Engineer: A methionine on a helix of our target, an EthD family reductase, lies against the aromatic CDR3 of a nanobody binder.

The target sequence is: MTVSLQVIYPISEGTHFDYDYYLGTHMPLVSTHMGPHIEQTLVTRGVAGGPDTPPAYYAVATMVFADKAAMGAAMQGSGPVMKDVVNFTDVRPQVLIGDVIA

The starting nanobody is: QVQLVESGGGLVQPGGSLRLSCAASGRTDSLLLINSMAWFRQAPGQGLEAVATIELYDGSTYYADSVKGRFTISRDNSKNTLYLQMNSLRAEDTAVYYCAATEFFSPEPDYWGQGTLVTVSS

A model of the two together, with the target as the first chain:
Amino acid sequence: MTVSLQVIYPISEGTHFDYDYYLGTHMPLVSTHMGPHIEQTLVTRGVAGGPDTPPAYYAVATMVFADKAAMGAAMQGSGPVMKDVVNFTDVRPQVLIGDVIA
Amino acid sequence: QVQLVESGGGLVQPGGSLRLSCAASGRTDSLLLINSMAWFRQAPGQGLEAVATIELYDGSTYYADSVKGRFTISRDNSKNTLYLQMNSLRAEDTAVYYCAATEFFSPEPDYWGQGTLVTVSS
């Protein structure tokens, strides 16, 4: 079963998200340490939550894996990636593991 | 959901050794989100003390000063089992020992075992 890991960065008052660092430094770390196991990466920057509605999220990163074993192998490399989060945001990320159903 | 079950507690004389085990079970997706596991202890009338922690994905370990050099935390990746080797036990090590697991990005443990009693007495 194809699976996904989503890391979700909610916006709340007083927080920040450094997009230049995220794209220029953090995502290369993800590629280096987790990339061999990832089939697809998609990162979305929040722009809106509907008509006249500001976005609730800075960004959502989605990583797709062939199966749970591949995701487990990627997580084994995730230590340096997780330690880097404080360098671009003070938001506590939310995580969703999912089955890819479409 | 993750379940944690401790074992290996008991009565031991000062200077003795015990090895505690904590078996983790549950849904595979929940187990994959565990970033660290730890042993806590609570003596009667006292608060919880963090004893030892292991980061599951880089192997880093941390110990309370009171147990450094005497206790060793380790994990058997193939069995989802956490261990605490306790050597040179002292009366002050008497406590209920709890296994705990913390998910990625969580500020505190998400899962707790029911505890196992260690009594160090002559």

How should I read the comparisons?

Analyst: Every structure and binding effect here is computed, and none is measured. Numbering runs sequentially along each chain, without an antibody scheme. Each design is made from and compared with the current lead, initially the starting nanobody.

Engineer: What does Leu32Phe/Phe104Trp do?

Analyst: It is predicted to weaken binding. In the lead, Leu32 of CDR1 rests on target Gly72, and Phe104 of CDR3 on target Met75 and Met82. Larger rings may crowd this helical surface, but the design has no reliable pose in which to check that.

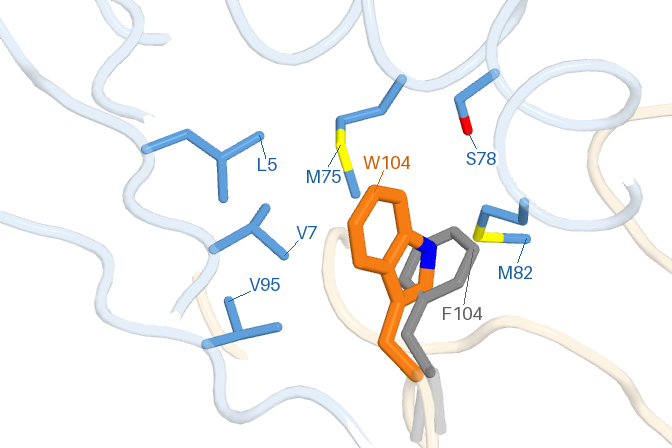
Phe104Trp near target Met75 and Met82, with the old side chain gray, the new one orange and target residues blue. Here and below, any dashes link polar atoms that lie close in one sampled model; the discussion ignores those that don't recur across predictions.

Engineer: And Tyr57Ser/Pro107Trp?

Analyst: That pair is predicted to be deleterious. Tyr57 in CDR2 lies against target Met75 and Gln76, while Pro107 in CDR3 meets target Arg92. Serine offers much less packing surface, and tryptophan replaces a backbone restraint with bulk. Either could matter, as the new arrangement is uncertain.

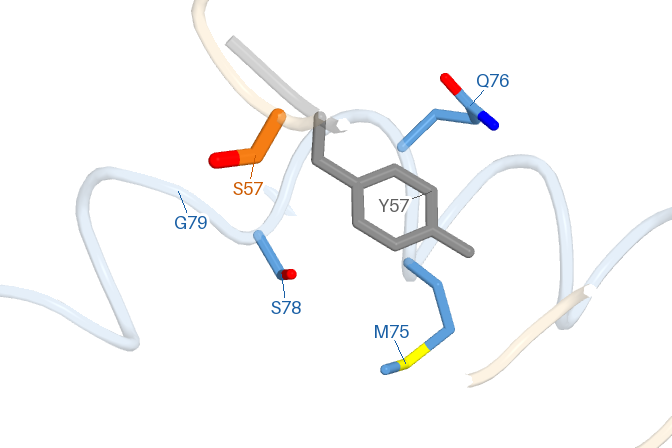
Tyr57Ser beside target Met75, Gln76 and Gly79.

Engineer: What about Leu32Thr/Leu33Thr?

Analyst: Weaker binding is predicted. These CDR1 leucines cover target Gly72 and Ile97 respectively. Shorter, more polar threonines probably cover such nonpolar spots poorly, though the design cannot be placed with confidence.

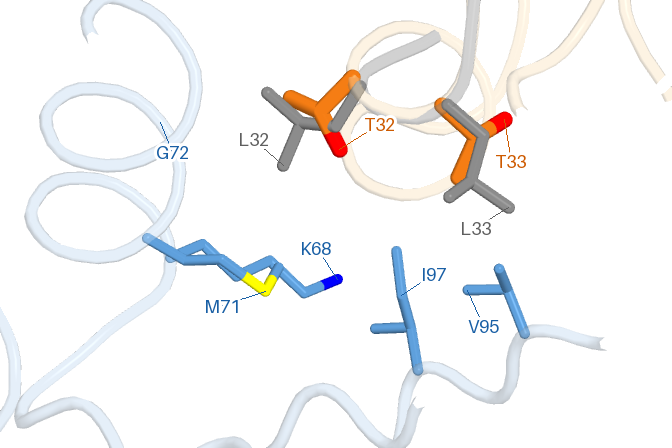
Leu32Thr/Leu33Thr laid onto the earlier design's pose, near target Gly72 and Ile97.

Engineer: How does Asp58Trp/Phe105Leu fare?

Analyst: It too is predicted to weaken binding. Asp58 in CDR2 forms a salt bridge with target Lys83, and Phe105 in CDR3 nestles among target Met82, Pro93 and Val95. No dependable pose emerges, but tryptophan cannot supply the charge, and leucine may underfill that hydrophobic patch.

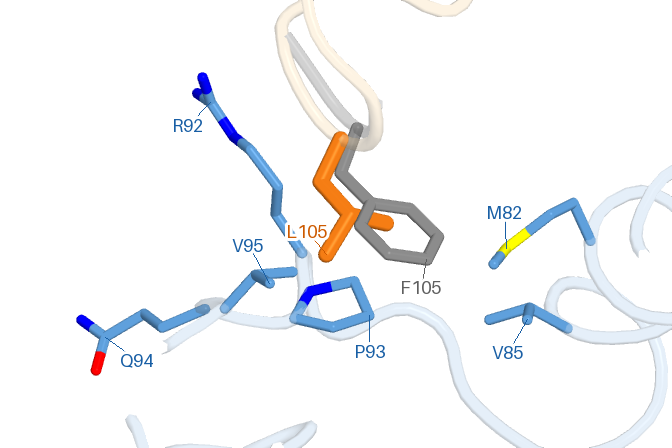
Phe105Leu laid onto the earlier design's pose, among target Met82, Pro93 and Val95.

Engineer: What happens with Phe105Trp/Pro107Trp?

Analyst: The predicted effect is deleterious. The original residues sit close together along the target's stretch from Arg92 to Val95, where two tryptophans may be too bulky. Their own contacts are unresolved.

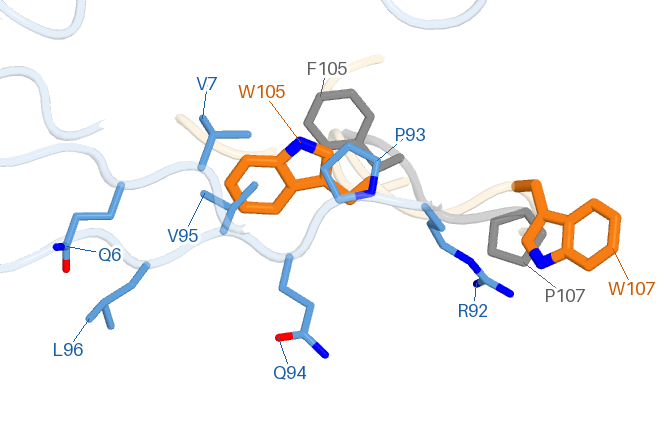
Phe105Trp/Pro107Trp laid onto the earlier design's pose, by target Arg92, Pro93 and Val95.

Engineer: And Asp29Glu/Phe104Leu?

Analyst: This is predicted to strengthen binding, and it becomes the current lead. In CDR1, Glu29 keeps the aspartate's contact with target Ile97 and adds a salt bridge to target Lys68, plausibly because its extra methylene extends the acid's reach. Binder Leu104 retains target Met82 but gives up Met75. Both replacements carry forward, and their contributions cannot be separated here.

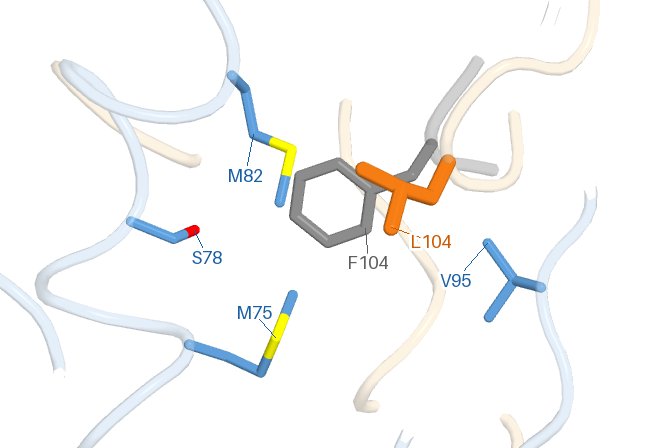
Phe104Leu near target Met75, Ser78 and Met82.

Engineer: What does Leu104Thr/Pro107Asp do?

Analyst: It is predicted to weaken binding greatly. Binder Thr104 still touches target Met82, and Asp107 keeps the contact with target Arg92 while adding a salt bridge to it. The contacts therefore don't explain the loss. Reduced hydrophobic surface or a looser CDR3 might outweigh the charge pair.

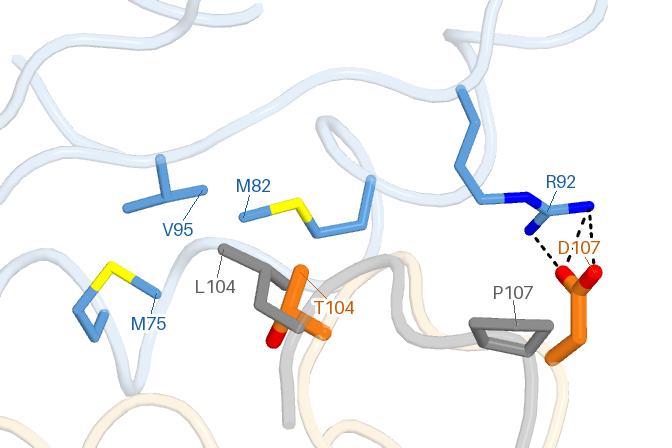
Leu104Thr/Pro107Asp with target Met82 and Arg92.

Engineer: How about Thr28Glu/Ser60Asp?

Analyst: That is predicted to be neutral, so neither replacement is kept. Position 28 in CDR1 lies against target Lys68 before and after. In CDR2, Ser60 only grazes target Lys83, whereas Asp60 forms a salt bridge with it. Binder Glu55 also pairs with that lysine, and Phe105 reaches target Val7, yet these additions bring no clear net gain.

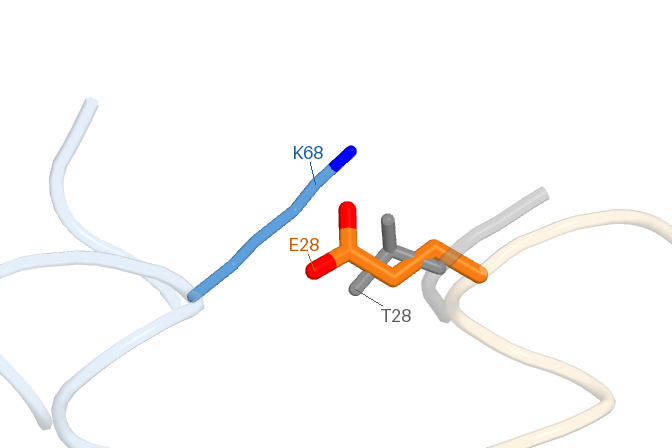
Thr28Glu beside target Lys68.

Engineer: And Ser36Ala/Leu104Phe?

Analyst: Binding is predicted to weaken. Position 36 in CDR1 makes no lasting target contact with either side chain. The restored Phe104 touches target Met75 as well as Met82, so wider contact need not mean a better fit, though the alanine could also be responsible.

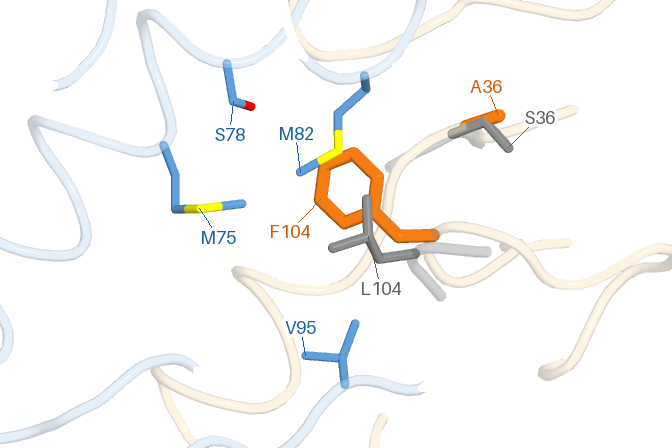
Ser36Ala/Leu104Phe, with target Met75 and Met82.

Engineer: What about Ser30Asp/Ser36Ala?

Analyst: Essentially no change in binding is predicted, and the lead stays. Neither CDR1 position engages the target steadily, before or after, although elsewhere binder Glu55 gains a salt bridge to target Lys83 and Phe105 meets target Val7. Ala36 seems tolerated here, which points suspicion at Phe104 in the previous design.

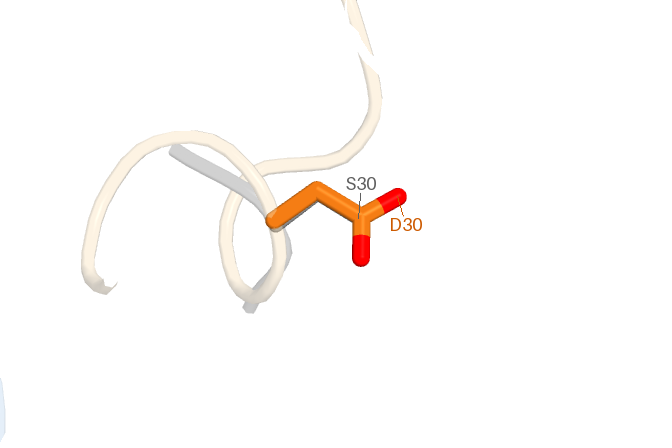
Ser30Asp, with no target residue close enough to be drawn.

Engineer: How does Leu104Ala/Pro107Trp compare?

Analyst: It is predicted to be strongly deleterious. Alanine probably cannot cover target Met82 as leucine does, and tryptophan may disrupt the loop beside target Arg92. Both ideas are inferences, with no trustworthy pose to support them.

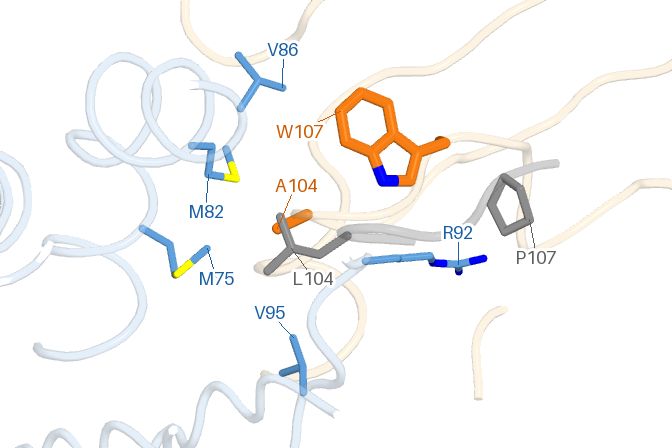
Leu104Ala/Pro107Trp near target Met82 and Arg92.

Engineer: And Glu29Tyr/Leu104Asp?

Analyst: Much weaker binding is predicted. Tyrosine removes the charge that pairs with target Lys68, while aspartate puts a charge where leucine meets target Met82. The new geometry is uncertain, but burying an acid against a nonpolar side chain is generally costly.

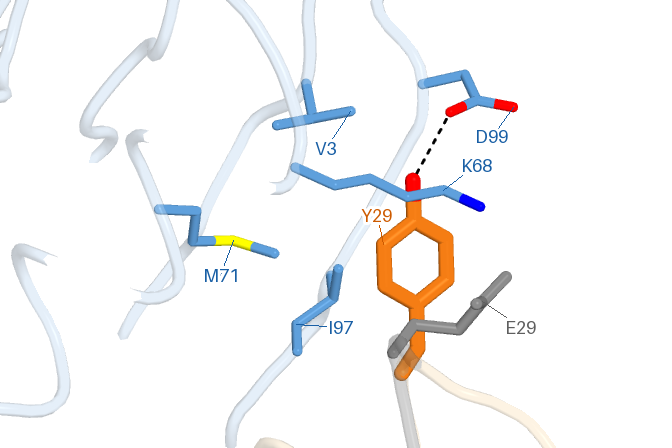
Glu29Tyr near target Lys68 and Ile97.

Engineer: What comes of Ser60Asp/Leu104Tyr?

Analyst: It is predicted to weaken binding sharply. Binder Asp60 again pairs with target Lys83. Tyr104 keeps target Met82, adds Met75 and hydrogen-bonds to target Ser78, so the contacts alone don't account for the result. Since Asp60 also appears in a neutral design, the tyrosine is the likelier cause, perhaps through its bulk or the cost of stripping water from its hydroxyl.

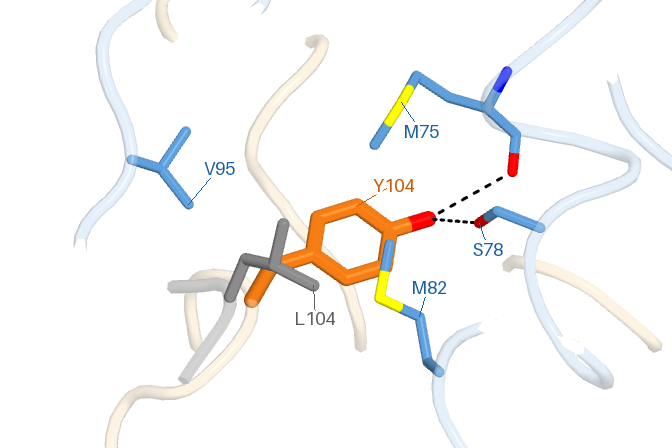
Leu104Tyr among target Met75, Ser78 and Met82.

Engineer: What about Tyr57Phe/Phe105Glu?

Analyst: A large deleterious effect is predicted. Binder position 57, which rests on target Met75 in the lead, loses only a hydroxyl. Position 105 trades a ring for an acid at the nonpolar patch of target Met82, Pro93 and Val95. That looks the harsher change, but it isn't isolated and the pose is unsettled.

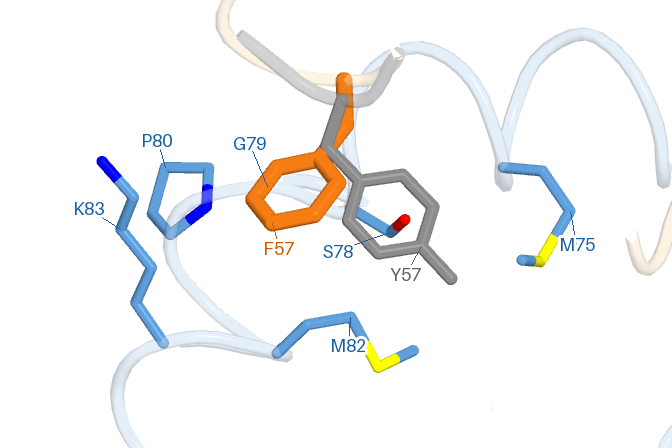
Tyr57Phe laid onto the earlier design's pose, near target Met75, Gly79 and Met82.

Engineer: And Ser36Ala/Leu104Tyr?

Analyst: This is predicted to weaken binding substantially, and it yields no reliable placement. Binder Ser36 has no steady target contact to lose, whereas Leu104 sits on target Met82. A second large loss with Tyr104, alongside a different partner, suggests that tyrosine fits poorly there.

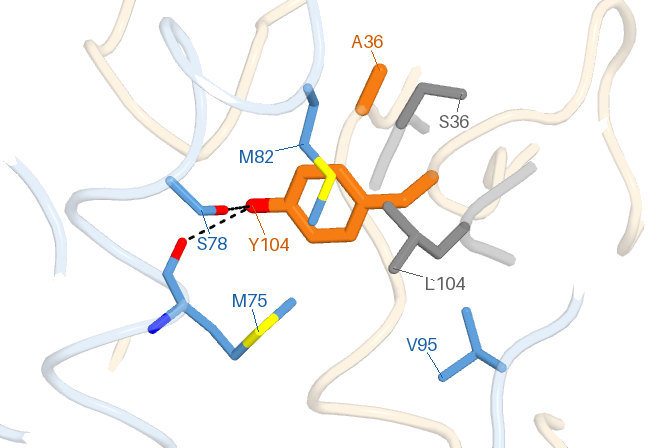
Ser36Ala/Leu104Tyr, with target Met75, Ser78 and Met82.

Engineer: How does Asn35Gln/Ser60Asp fare?

Analyst: It is predicted to be beneficial, and both replacements join the current lead. Asp60 turns a glancing contact with target Lys83 into a salt bridge. Position 35 in CDR1 has no steady target contact either way. Elsewhere, binder Tyr57 gains a backbone-to-backbone hydrogen bond with target Gly79, Asp58 settles against that glycine, and Phe105 reaches target Val7. Gln35 may help indirectly by shaping the loops, but neither replacement can take sole credit.

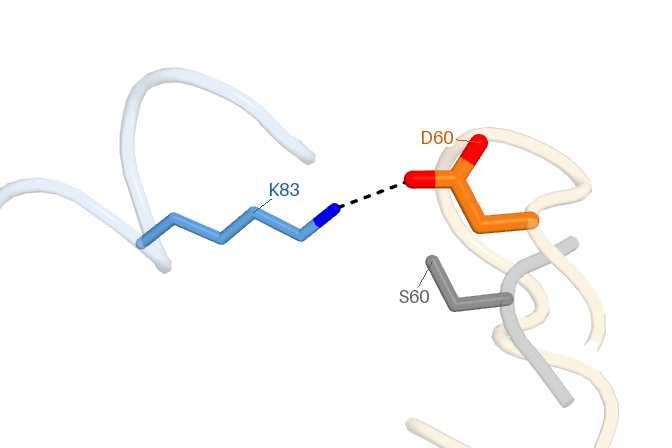
Ser60Asp beside target Lys83.

Engineer: What does Glu29Lys/Phe105Tyr do?

Analyst: The prediction is strongly deleterious. Lysine reverses the charge facing target Lys68, and tyrosine brings a hydroxyl to the ring held by target Val7, Met82, Pro93 and Val95. Repulsion and a buried polar group are both plausible penalties, though the new contacts cannot be established.

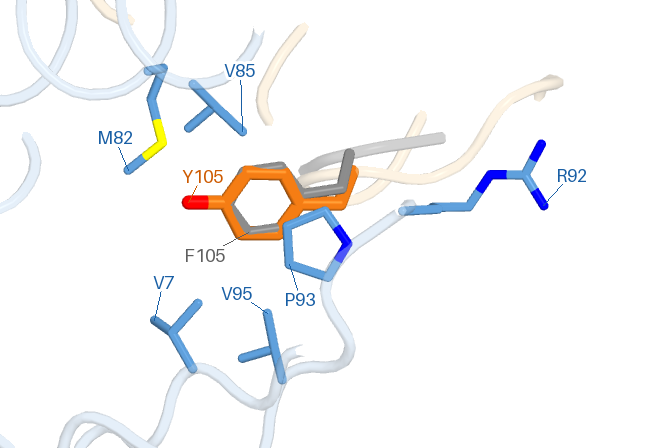
Phe105Tyr among target Val7, Met82, Pro93 and Val95.

Engineer: And Thr28Glu/Ser106Gly?

Analyst: It is predicted to weaken binding. Neither original residue holds the target steadily in this lead. Glu28 merely brushes target Lys68, and Gly106 in CDR3 finds no lasting partner. Binder Tyr57 gains target Gln76 and Leu104 gains target Met75, while Asp58 loses target Gly79. These mixed shifts give no clear explanation, although glycine might loosen the loop.

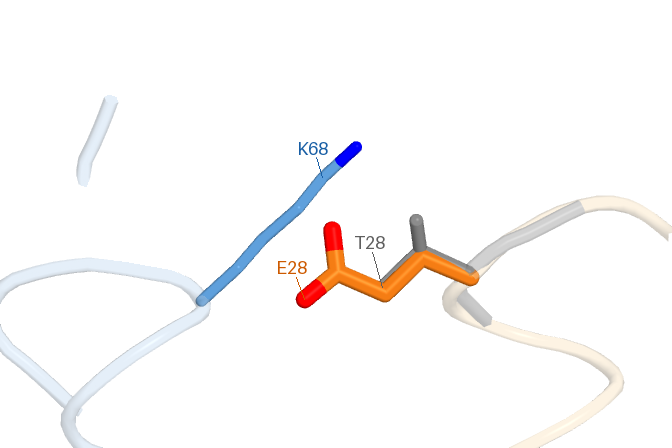
Thr28Glu near target Lys68.

Engineer: What about Leu56Val/Leu104Phe?

Analyst: That pair is predicted to be deleterious. In CDR2, valine loses the leucine's faint touch on target Gln76. Phe104 adds target Met75 to Met82. Binder Tyr57 picks up target Gln76 but loses its backbone hydrogen bond to Gly79, and Phe105 leaves target Val7. The ring at 104 may shift the interface unfavorably, though valine could contribute.

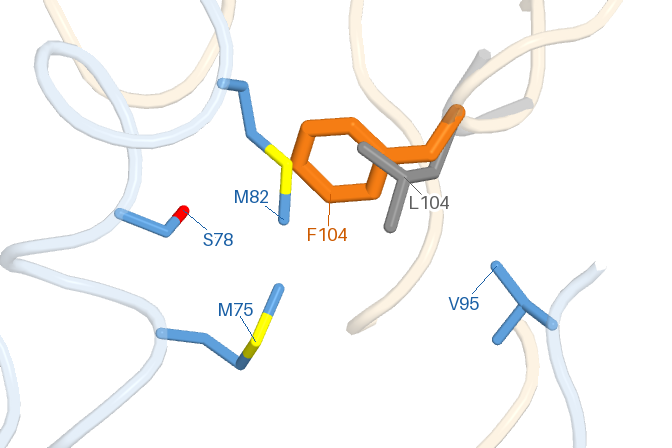
Leu104Phe near target Met75 and Met82.

Engineer: Which design is best overall?

Analyst: The one carrying Asp29Glu/Asn35Gln/Ser60Asp/Phe104Leu. It is predicted to bind far better than the start, with moderate confidence in the modelled interface.

Its sequence is: QVQLVESGGGLVQPGGSLRLSCAASGRTESLLLIQSMAWFRQAPGQGLEAVATIELYDGDTYYADSVKGRFTISRDNSKNTLYLQMNSLRAEDTAVYYCAATELFSPEPDYWGQGTLVTVSS

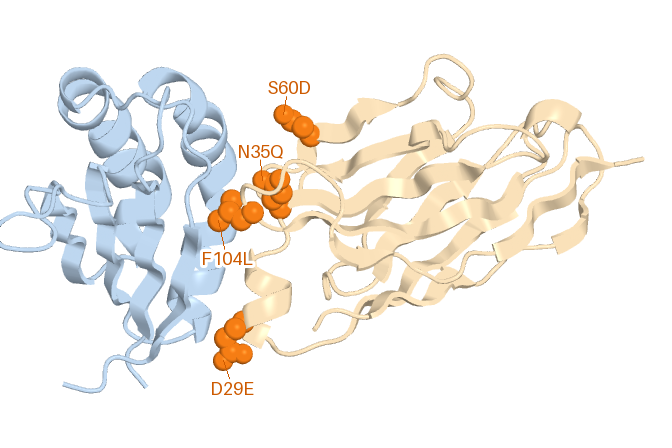
The whole final complex, with the target pale blue, the binder pale orange and side chains that differ from the start as orange spheres.

Engineer: So what does this target want from a binder?

Analyst: The predictions favor a hydrophobic center flanked by acids, bearing in mind that every replacement comes paired with another. At the center, binder Phe105 lies among target Val7, Met82, Pro93 and Val95, with Leu104 also on Met82 and Pro107 against target Arg92. Binder Leu32 and Leu33 cover target Gly72, Val95 and Ile97, while Tyr57 rests on target Met75 and Met82 and bonds to the Gly79 backbone. On the flanks, binder Glu29 pairs with target Lys68, and Asp58 and Asp60 with target Lys83.

The predictions disfavor designs with aromatic, tiny or polar residues in place of Leu104, and those that replace Phe105, Pro107 or the leucines at 32 and 33. They also disfavor designs that give up Tyr57 or the acids at 29 and 58. An extra salt bridge or hydrogen bond does not appear to make up for disturbing the hydrophobic center.